# Shaping a minibinder against a Hyphomicrobiales metallopeptidase domain protein

The target, from a Hyphomicrobiales protein containing a metallopeptidase domain: MLLALSLSWSANAQPALPSGVSEMELFGTVIRGSKWDIKEIPVCWENLKAKDGAYADLVRKSVAETWETAAQGGVRFAKTWPACTGGAPGIHVRIADEGAHTDVVGKYLDGKPSGMTLNFSFNHWSKGCQDKREFCIRAVAVHEFGHALGFTHEQNRDDAPEQCRNEKASGSLGDYKVTKYDPDSIMNYCNSAWNGNGQLSPLDIAAVRTFYPS

The starting binder, a helical minibinder of 93 residues: EKLTRREVVFIAMLELIEKLRKAGNKRAAKVIKEVLIEIVVNGTPDPEGASAEELAEIIEKVFIKKFKGKNSDVFNEEVKAELKRLLEKYKNL

Predicted starting complex, target first:
Amino acid sequence: MLLALSLSWSANAQPALPSGVSEMELFGTVIRGSKWDIKEIPVCWENLKAKDGAYADLVRKSVAETWETAAQGGVRFAKTWPACTGGAPGIHVRIADEGAHTDVVGKYLDGKPSGMTLNFSFNHWSKGCQDKREFCIRAVAVHEFGHALGFTHEQNRDDAPEQCRNEKASGSLGDYKVTKYDPDSIMNYCNSAWNGNGQLSPLDIAAVRTFYPS
Amino acid sequence: EKLTRREVVFIAMLELIEKLRKAGNKRAAKVIKEVLIEIVVNGTPDPEGASAEELAEIIEKVFIKKFKGKNSDVFNEEVKAELKRLLEKYKNL
């Protein structure tokens, strides 16, 4: 619905909780409803250029070493990520110099054009990543592929530090500070990518094993 | 769609952790978090048809084994009762 999409465009605002529903009930419902029904998720590149092949390999490796290793066979991504064709299934990844983001979560990415956006240059967004390009590419990719599995952000909760609560939704890792909620989660923009070097927290591992059991 | 038993345990324990954090009991929250991670890592038995009471007993056995009986002041009767309540809540969703 266009009105629903317009409401989701509210900058950094989370939807009001339904009456009588806790954040944990909503969290469980979102993951349960958005998780993939297949064990091998296709991925394709919309605009990968030959010069960026090493960065594409880094993304694939980073996801393999984190989410796929943690899942222990419960879920994986296709081994090869070809160029997207018309109607290609799975996750469509666009490369652009903007805040990395994933438009929807989980299986709702299936076939969605530009459903995920990654940044390889950092010329206009997160410029501090130009000196730490591989670290940023890895950490951002691991974070965005958490959204691809159906996991959502924690930093926009009302108990987050002030600097996190007022930040616009973005994929930039250099702009966030530690939160007090779960500072180790890769899904927490305020901290986990900084501390983890693109590694999953123990709770991230627990989550993927719970919702994608082997 | 109903939650699986694994999902019930995970979500119930996450809510317990969050309640303990909001109440300022960060040590208890950390202990429960460590138990949750232990359950997931070591694959605790999940008998088909387990009641909320049976699930709570399984979680307590993991706690006792992991901490060798230490930290009972924070995984006390009040915390165990809340765990049972949350397990029952999510089993019935």

The site is built mainly from two helical stretches of the target, E23 to R32 and P202 to F211, bordered by loops carrying S22, K35, Y181 and D182. The binder lays helix 1 across both stretches, with helix 2 against target P202, L203 and A206, and helix 4 beside target E25.

Every structure and binding verdict here is a computed prediction, not a measurement. Each variant is made from the incumbent, the best design so far, and substitutions are always in the binder.

## The binder's termini and helical framework

The first variant combines K2→E, I37→M and L93→R. According to the prediction, it is far worse at holding the target. In the incumbent, binder K2 makes a backbone hydrogen bond to target R32, I37 rests on target P202 and L203, and L93 lies against target E25. The variant has no reliable placement, and with three separate contact points altered, none can be singled out.

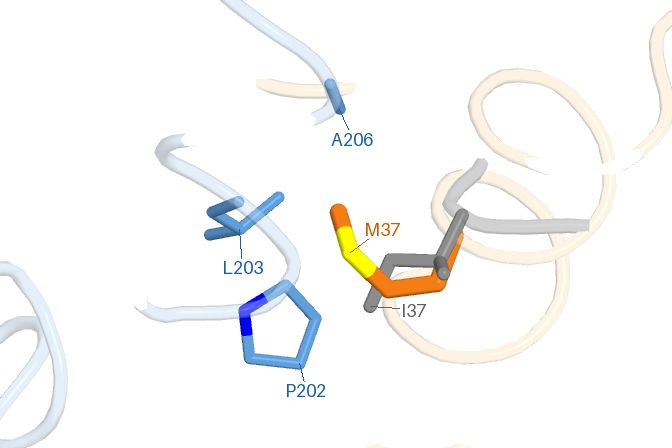
I37→M overlaid on the incumbent's pose near target P202, L203 and A206, with the old side chain gray, the new one orange and target residues blue. Throughout, dashed lines are the polar contacts of just the one model drawn; the text follows the consensus of the predictions, so the two can differ.

Swapping in L14→Q and E15→K is expected to leave a much weaker binder. Binder L14 grazes target M24 and L203, while E15 leans on that same methionine. The model cannot place the variant with confidence. A polar amide may suit those greasy neighbors poorly, though the charge reversal could matter as much.

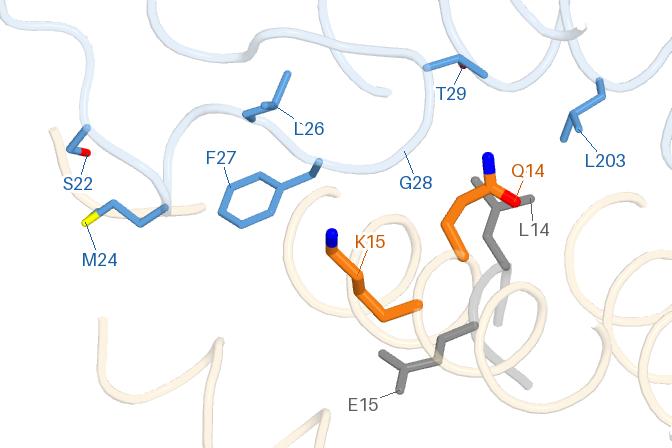
L14→Q and E15→K, with target residues including S22, M24, F27 and L203.

With K26→R and V62→A, the prediction is better binding. Neither position, in binder helices 2 and 3 respectively, keeps a steady contact with the target before or after, so the contacts do not explain the gain. An effect on the binder's own fold is possible. Both substitutions carry forward in the new incumbent.

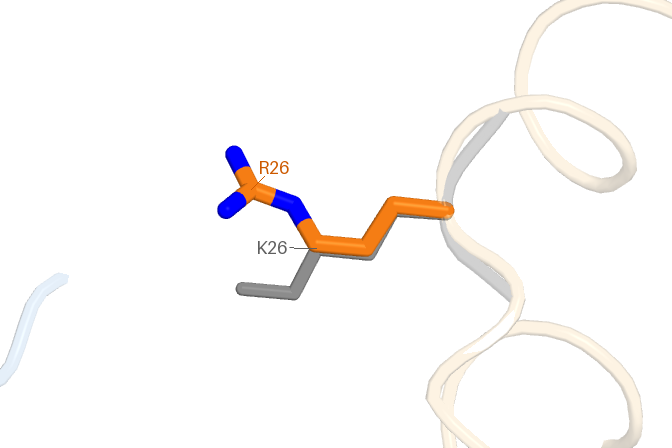
K26→R, with the earlier binder overlaid on the variant's pose and no target residue near enough to draw.

## Helix 1 around target F211

The binder next takes F10→V, L14→A and E18→N, and what follows is a severe predicted impairment. In the incumbent, binder F10 sits against target A206, A207, T210 and F211, L14 brushes target F27, G28 and L203, and E18 lies near the like-charged target D159. No convincing complex emerges for the variant. Shrinking two hydrophobic side chains probably costs more packing than removing that repulsion can repay.

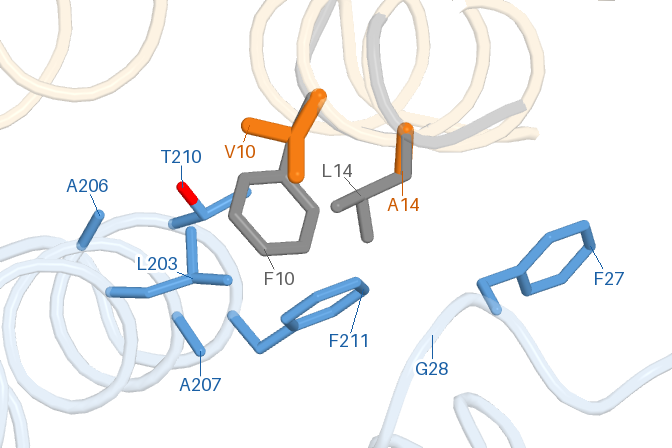
F10→V and L14→A overlaid on the incumbent's pose, near target F27, L203, A207 and F211.

Think of E7→R, L14→R and I37→V as a large downgrade to modeled binding. Binder E7 forms salt bridges with target R32 and K35 and lies against target F211, so arginine would bring a positive charge to an already positive patch. The other arginine would sit near the nonpolar target F27 and L203, while valine trims the side chain touching target P202. Either charge is a plausible culprit, but there is no dependable pose to inspect.

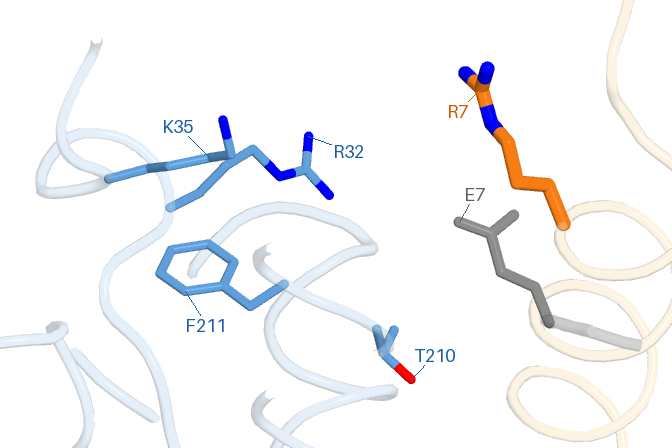
E7→R beside target R32, K35, T210 and F211.

The pair E7→D and L14→M is predicted to make the binder far worse at holding the target. Both preserve the general chemistry, yet the variant finds no well-defined position. Aspartate is one methylene shorter than glutamate and may fall short of target R32 and K35. Methionine could also disturb the light contact with target F27, G28 and L203.

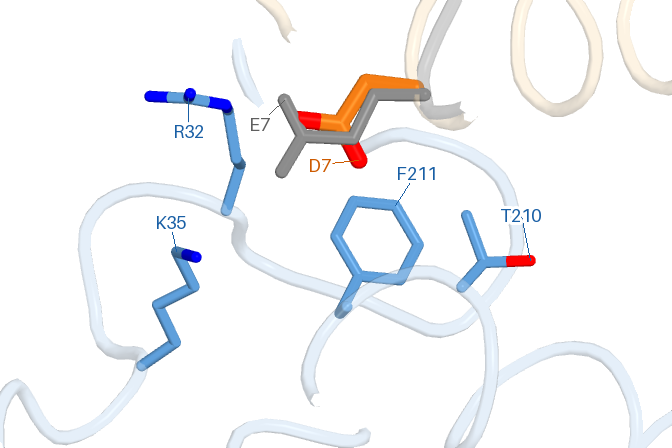
E7→D overlaid on the incumbent's pose, near target R32, K35 and F211.

Swapping in E7→N alone leaves a much weaker binder in the model. The incumbent's salt bridges to target R32 and K35 give way to a complex with no trustworthy geometry, and here one substitution is responsible. Asparagine is both neutral and shorter. Read alongside the aspartate variant, this suggests that binder position 7 needs reach as well as negative charge.

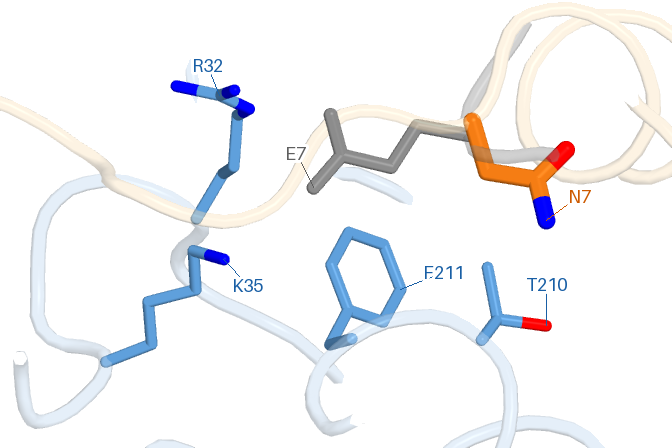
E7→N overlaid on the incumbent's pose, near target R32, K35 and F211.

For the variant with I11→L, I37→V and E38→D, the computed verdict is better binding. Binder I11 touches target F27 and F211; leucine keeps both and adds target G28. Moving the branch one carbon farther from the backbone may fit this surface better, and leucine generally favors helices. Binder V37 retains the contact with target P202, and position 38 still has no steady partner.

The pose also shifts. Binder L14 and E15 settle against target M24 and binder K89 gains a hydrogen bond to target S22, while binder R6 loses its packing against target T210. The credit belongs to the set, and all three substitutions enter the incumbent.

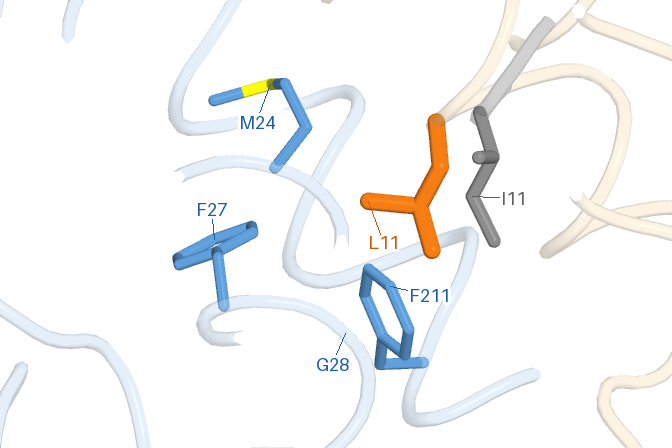
I11→L among target M24, F27, G28 and F211.

That incumbent is changed by K2→T and L11→Q, and predicted binding falls sharply. Binder K2 now only skims target R32, whereas L11 nestles against target F27, G28 and F211. The variant cannot be placed reliably. Glutamine is the likelier cause, since its amide would give up water for aromatic neighbors that offer little hydrogen bonding in return.

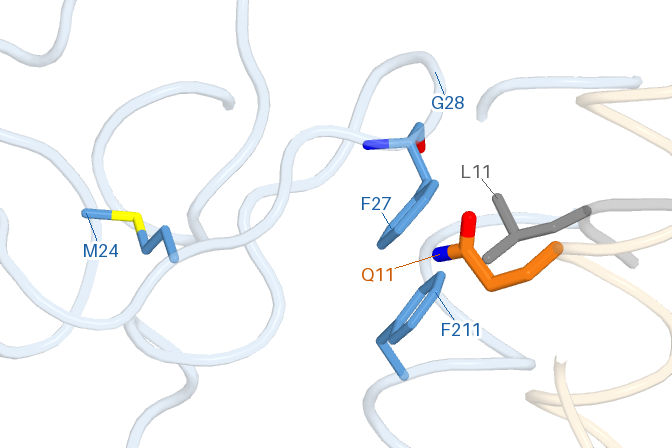
L11→Q among target M24, F27, G28 and F211.

## The polar rim of the site

Taken together, R6→H, E7→Q and K33→Y are a major downgrade to expected binding. In the incumbent, binder E7 pairs with target K35, binder K33 pairs with target D182, and binder R6 just reaches target R209, T210 and P213. The variant, whose pose is unresolved, lacks the charges for both salt bridges. Glutamine preserves glutamate's length, hinting that reach alone is insufficient, although the other substitutions cloud the comparison.

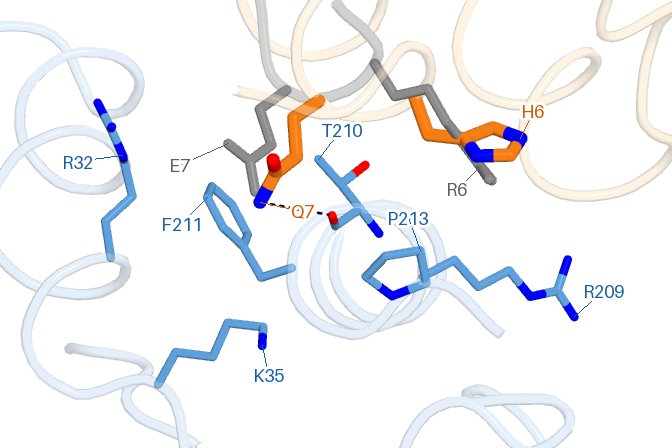
R6→H and E7→Q, with target residues including K35, R209, T210 and F211.

According to the prediction, L36→H with K89→E makes the binder much worse at holding the target. Binder L36 lightly touches target L203, and K89 hydrogen-bonds to target S22 while resting against target E25. No credible pose remains. Glutamate would remove a hydrogen-bond donor and put acid beside acid, and histidine may be too polar a neighbor for the target leucine.

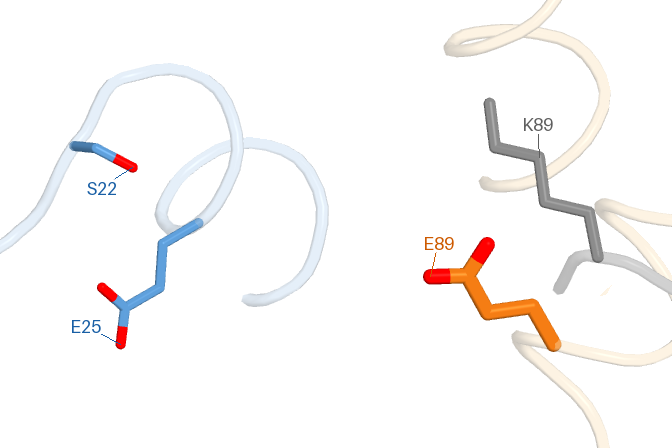
K89→E beside target S22 and E25.

Introducing E7→L and E15→I is predicted to leave a far weaker binder. These glutamates lie against target F211 and M24 respectively, surfaces that could in principle accept hydrophobic partners, yet the model finds no clear docking. Leucine cannot replace the salt bridge to target K35, which fits the other results at position 7, though isoleucine may contribute.

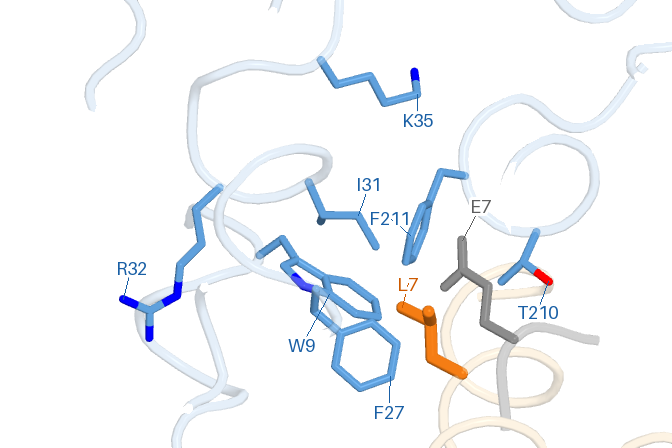
E7→L, with target residues including I31, R32, K35 and F211.

The story with E15→F, K33→M and L36→T is much worse predicted binding. This time the new contacts can be read. Binder F15 keeps target M24 and adds target F27, M33 trades the salt bridge with target D182 for packing against target L203, and T36 only grazes that leucine, as L36 does.

Elsewhere, binder E1 gains contact with target R32, but three links go: binder E7's salt bridge to target K35, L14's packing against target M24, and K89's hydrogen bond to target S22. The added hydrophobic contact apparently cannot make up for those losses.

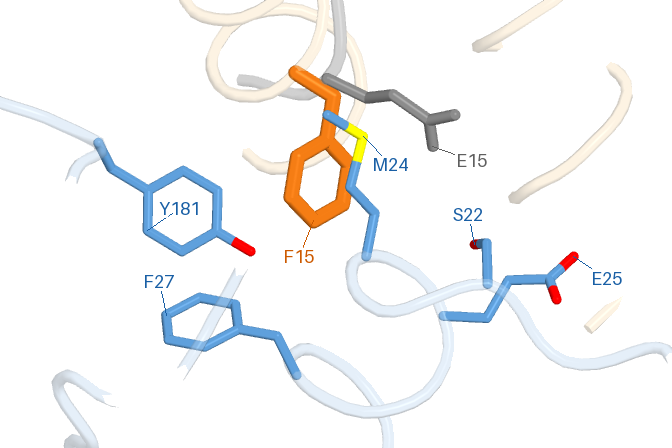
E15→F near target S22, M24, E25, F27 and Y181.

The binder then takes R6→K, E7→R and V41→A, with a steep loss of computed binding. Binder R6 and V41 make only glancing contacts around target R209, and the variant has no reliable pose. Suspicion therefore falls mainly on position 7, where attraction to target K35 would become repulsion.

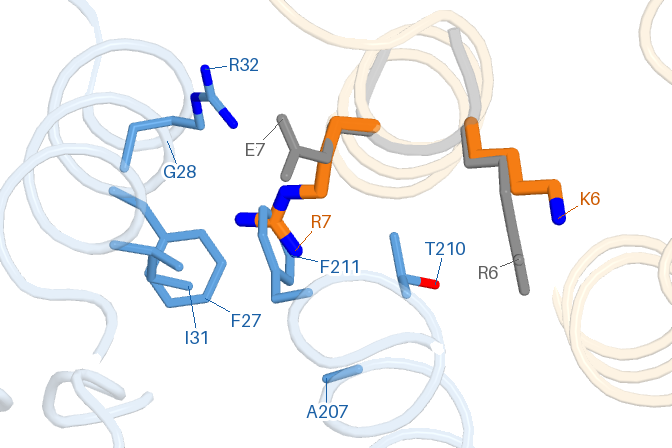
R6→K and E7→R overlaid on the incumbent's pose, near target R32, T210 and F211.

## The faces of the target helices

Think of L3→F as an upgrade to predicted binding. Binder L3, in the N-terminal loop, rests against target R32; phenylalanine keeps that contact and extends to target G28. Glycine leaves the helix backbone exposed, and a flat ring plausibly covers it better. Farther off, binder E15 gains a hydrogen bond to target S22, while binder E18 comes near the like-charged target E23. This substitution stands alone, so it earns the credit and joins the incumbent.

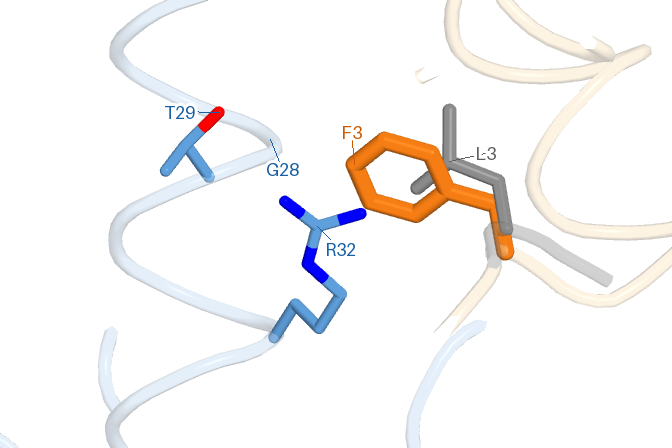
L3→F beside target G28, T29 and R32.

By the prediction, F10→T, E18→R and V40→W make the binder far worse at holding the target. In the incumbent, binder F10 covers target A206, A207, T210 and F211, V40 also meets target A206, and E18 leans on target Y181. The variant's placement is uncertain. Threonine, like valine earlier, is probably too small to replace the ring, and tryptophan may crowd the target helix. Any benefit from arginine near target E23 cannot be separated out.

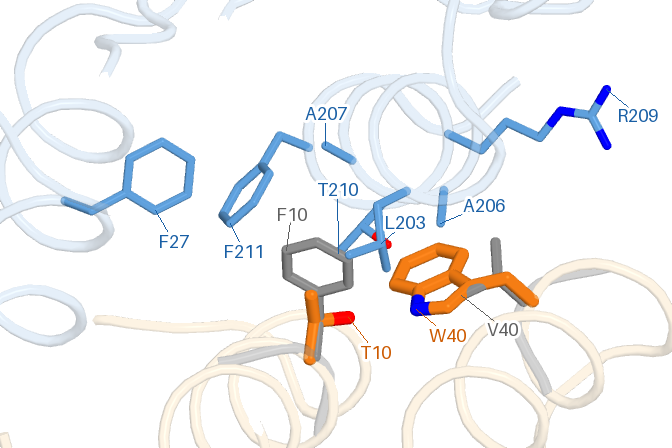
F10→T and V40→W overlaid on the incumbent's pose, near target A206, A207, T210 and F211.

## The whole interface

The best design carries L3→F, I11→L, K26→R, I37→V, E38→D and V62→A. It is predicted to bind far better than the start, and its interface is modeled with confidence.

Its sequence: EKFTRREVVFLAMLELIEKLRKAGNRRAAKVIKEVLVDIVVNGTPDPEGASAEELAEIIEKAFIKKFKGKNSDVFNEEVKAELKRLLEKYKNL

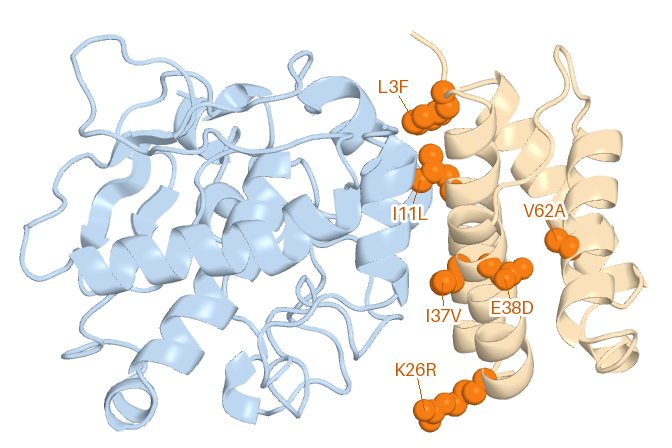
The final complex, with the target pale blue, the binder pale orange and side chains that differ from the start as orange spheres.

The predictions favor a hydrophobic stripe along binder helix 1: an aromatic ring at position 10 over target A206, A207, T210 and F211, leucine at 11 against target F27, G28 and F211, and leucine at 14 against target M24 and L203. Phenylalanine at binder position 3 extends the cover to target G28 and R32, while aliphatic side chains at 36, 37 and 40 meet target L203, P202 and A206.

At the rim, they favor glutamate at binder position 7 for target K35, a hydrogen-bonding partner at 15 for target S22, and lysine at 89, which in the final model bonds to target S22 and forms a salt bridge with target E25. Binder R21 and Y90, never varied, hydrogen-bond to the target backbone at Y181 and E25.

The evidence is cleanest for binder F3 and E7, since the other preferences rest on combined substitutions. On these predictions, avoid shortening, neutralizing or reversing binder E7, shrinking F10, putting polar groups at 11 or 14, placing an acid at 89, or trading the rim's polar bonds for extra hydrophobic contact.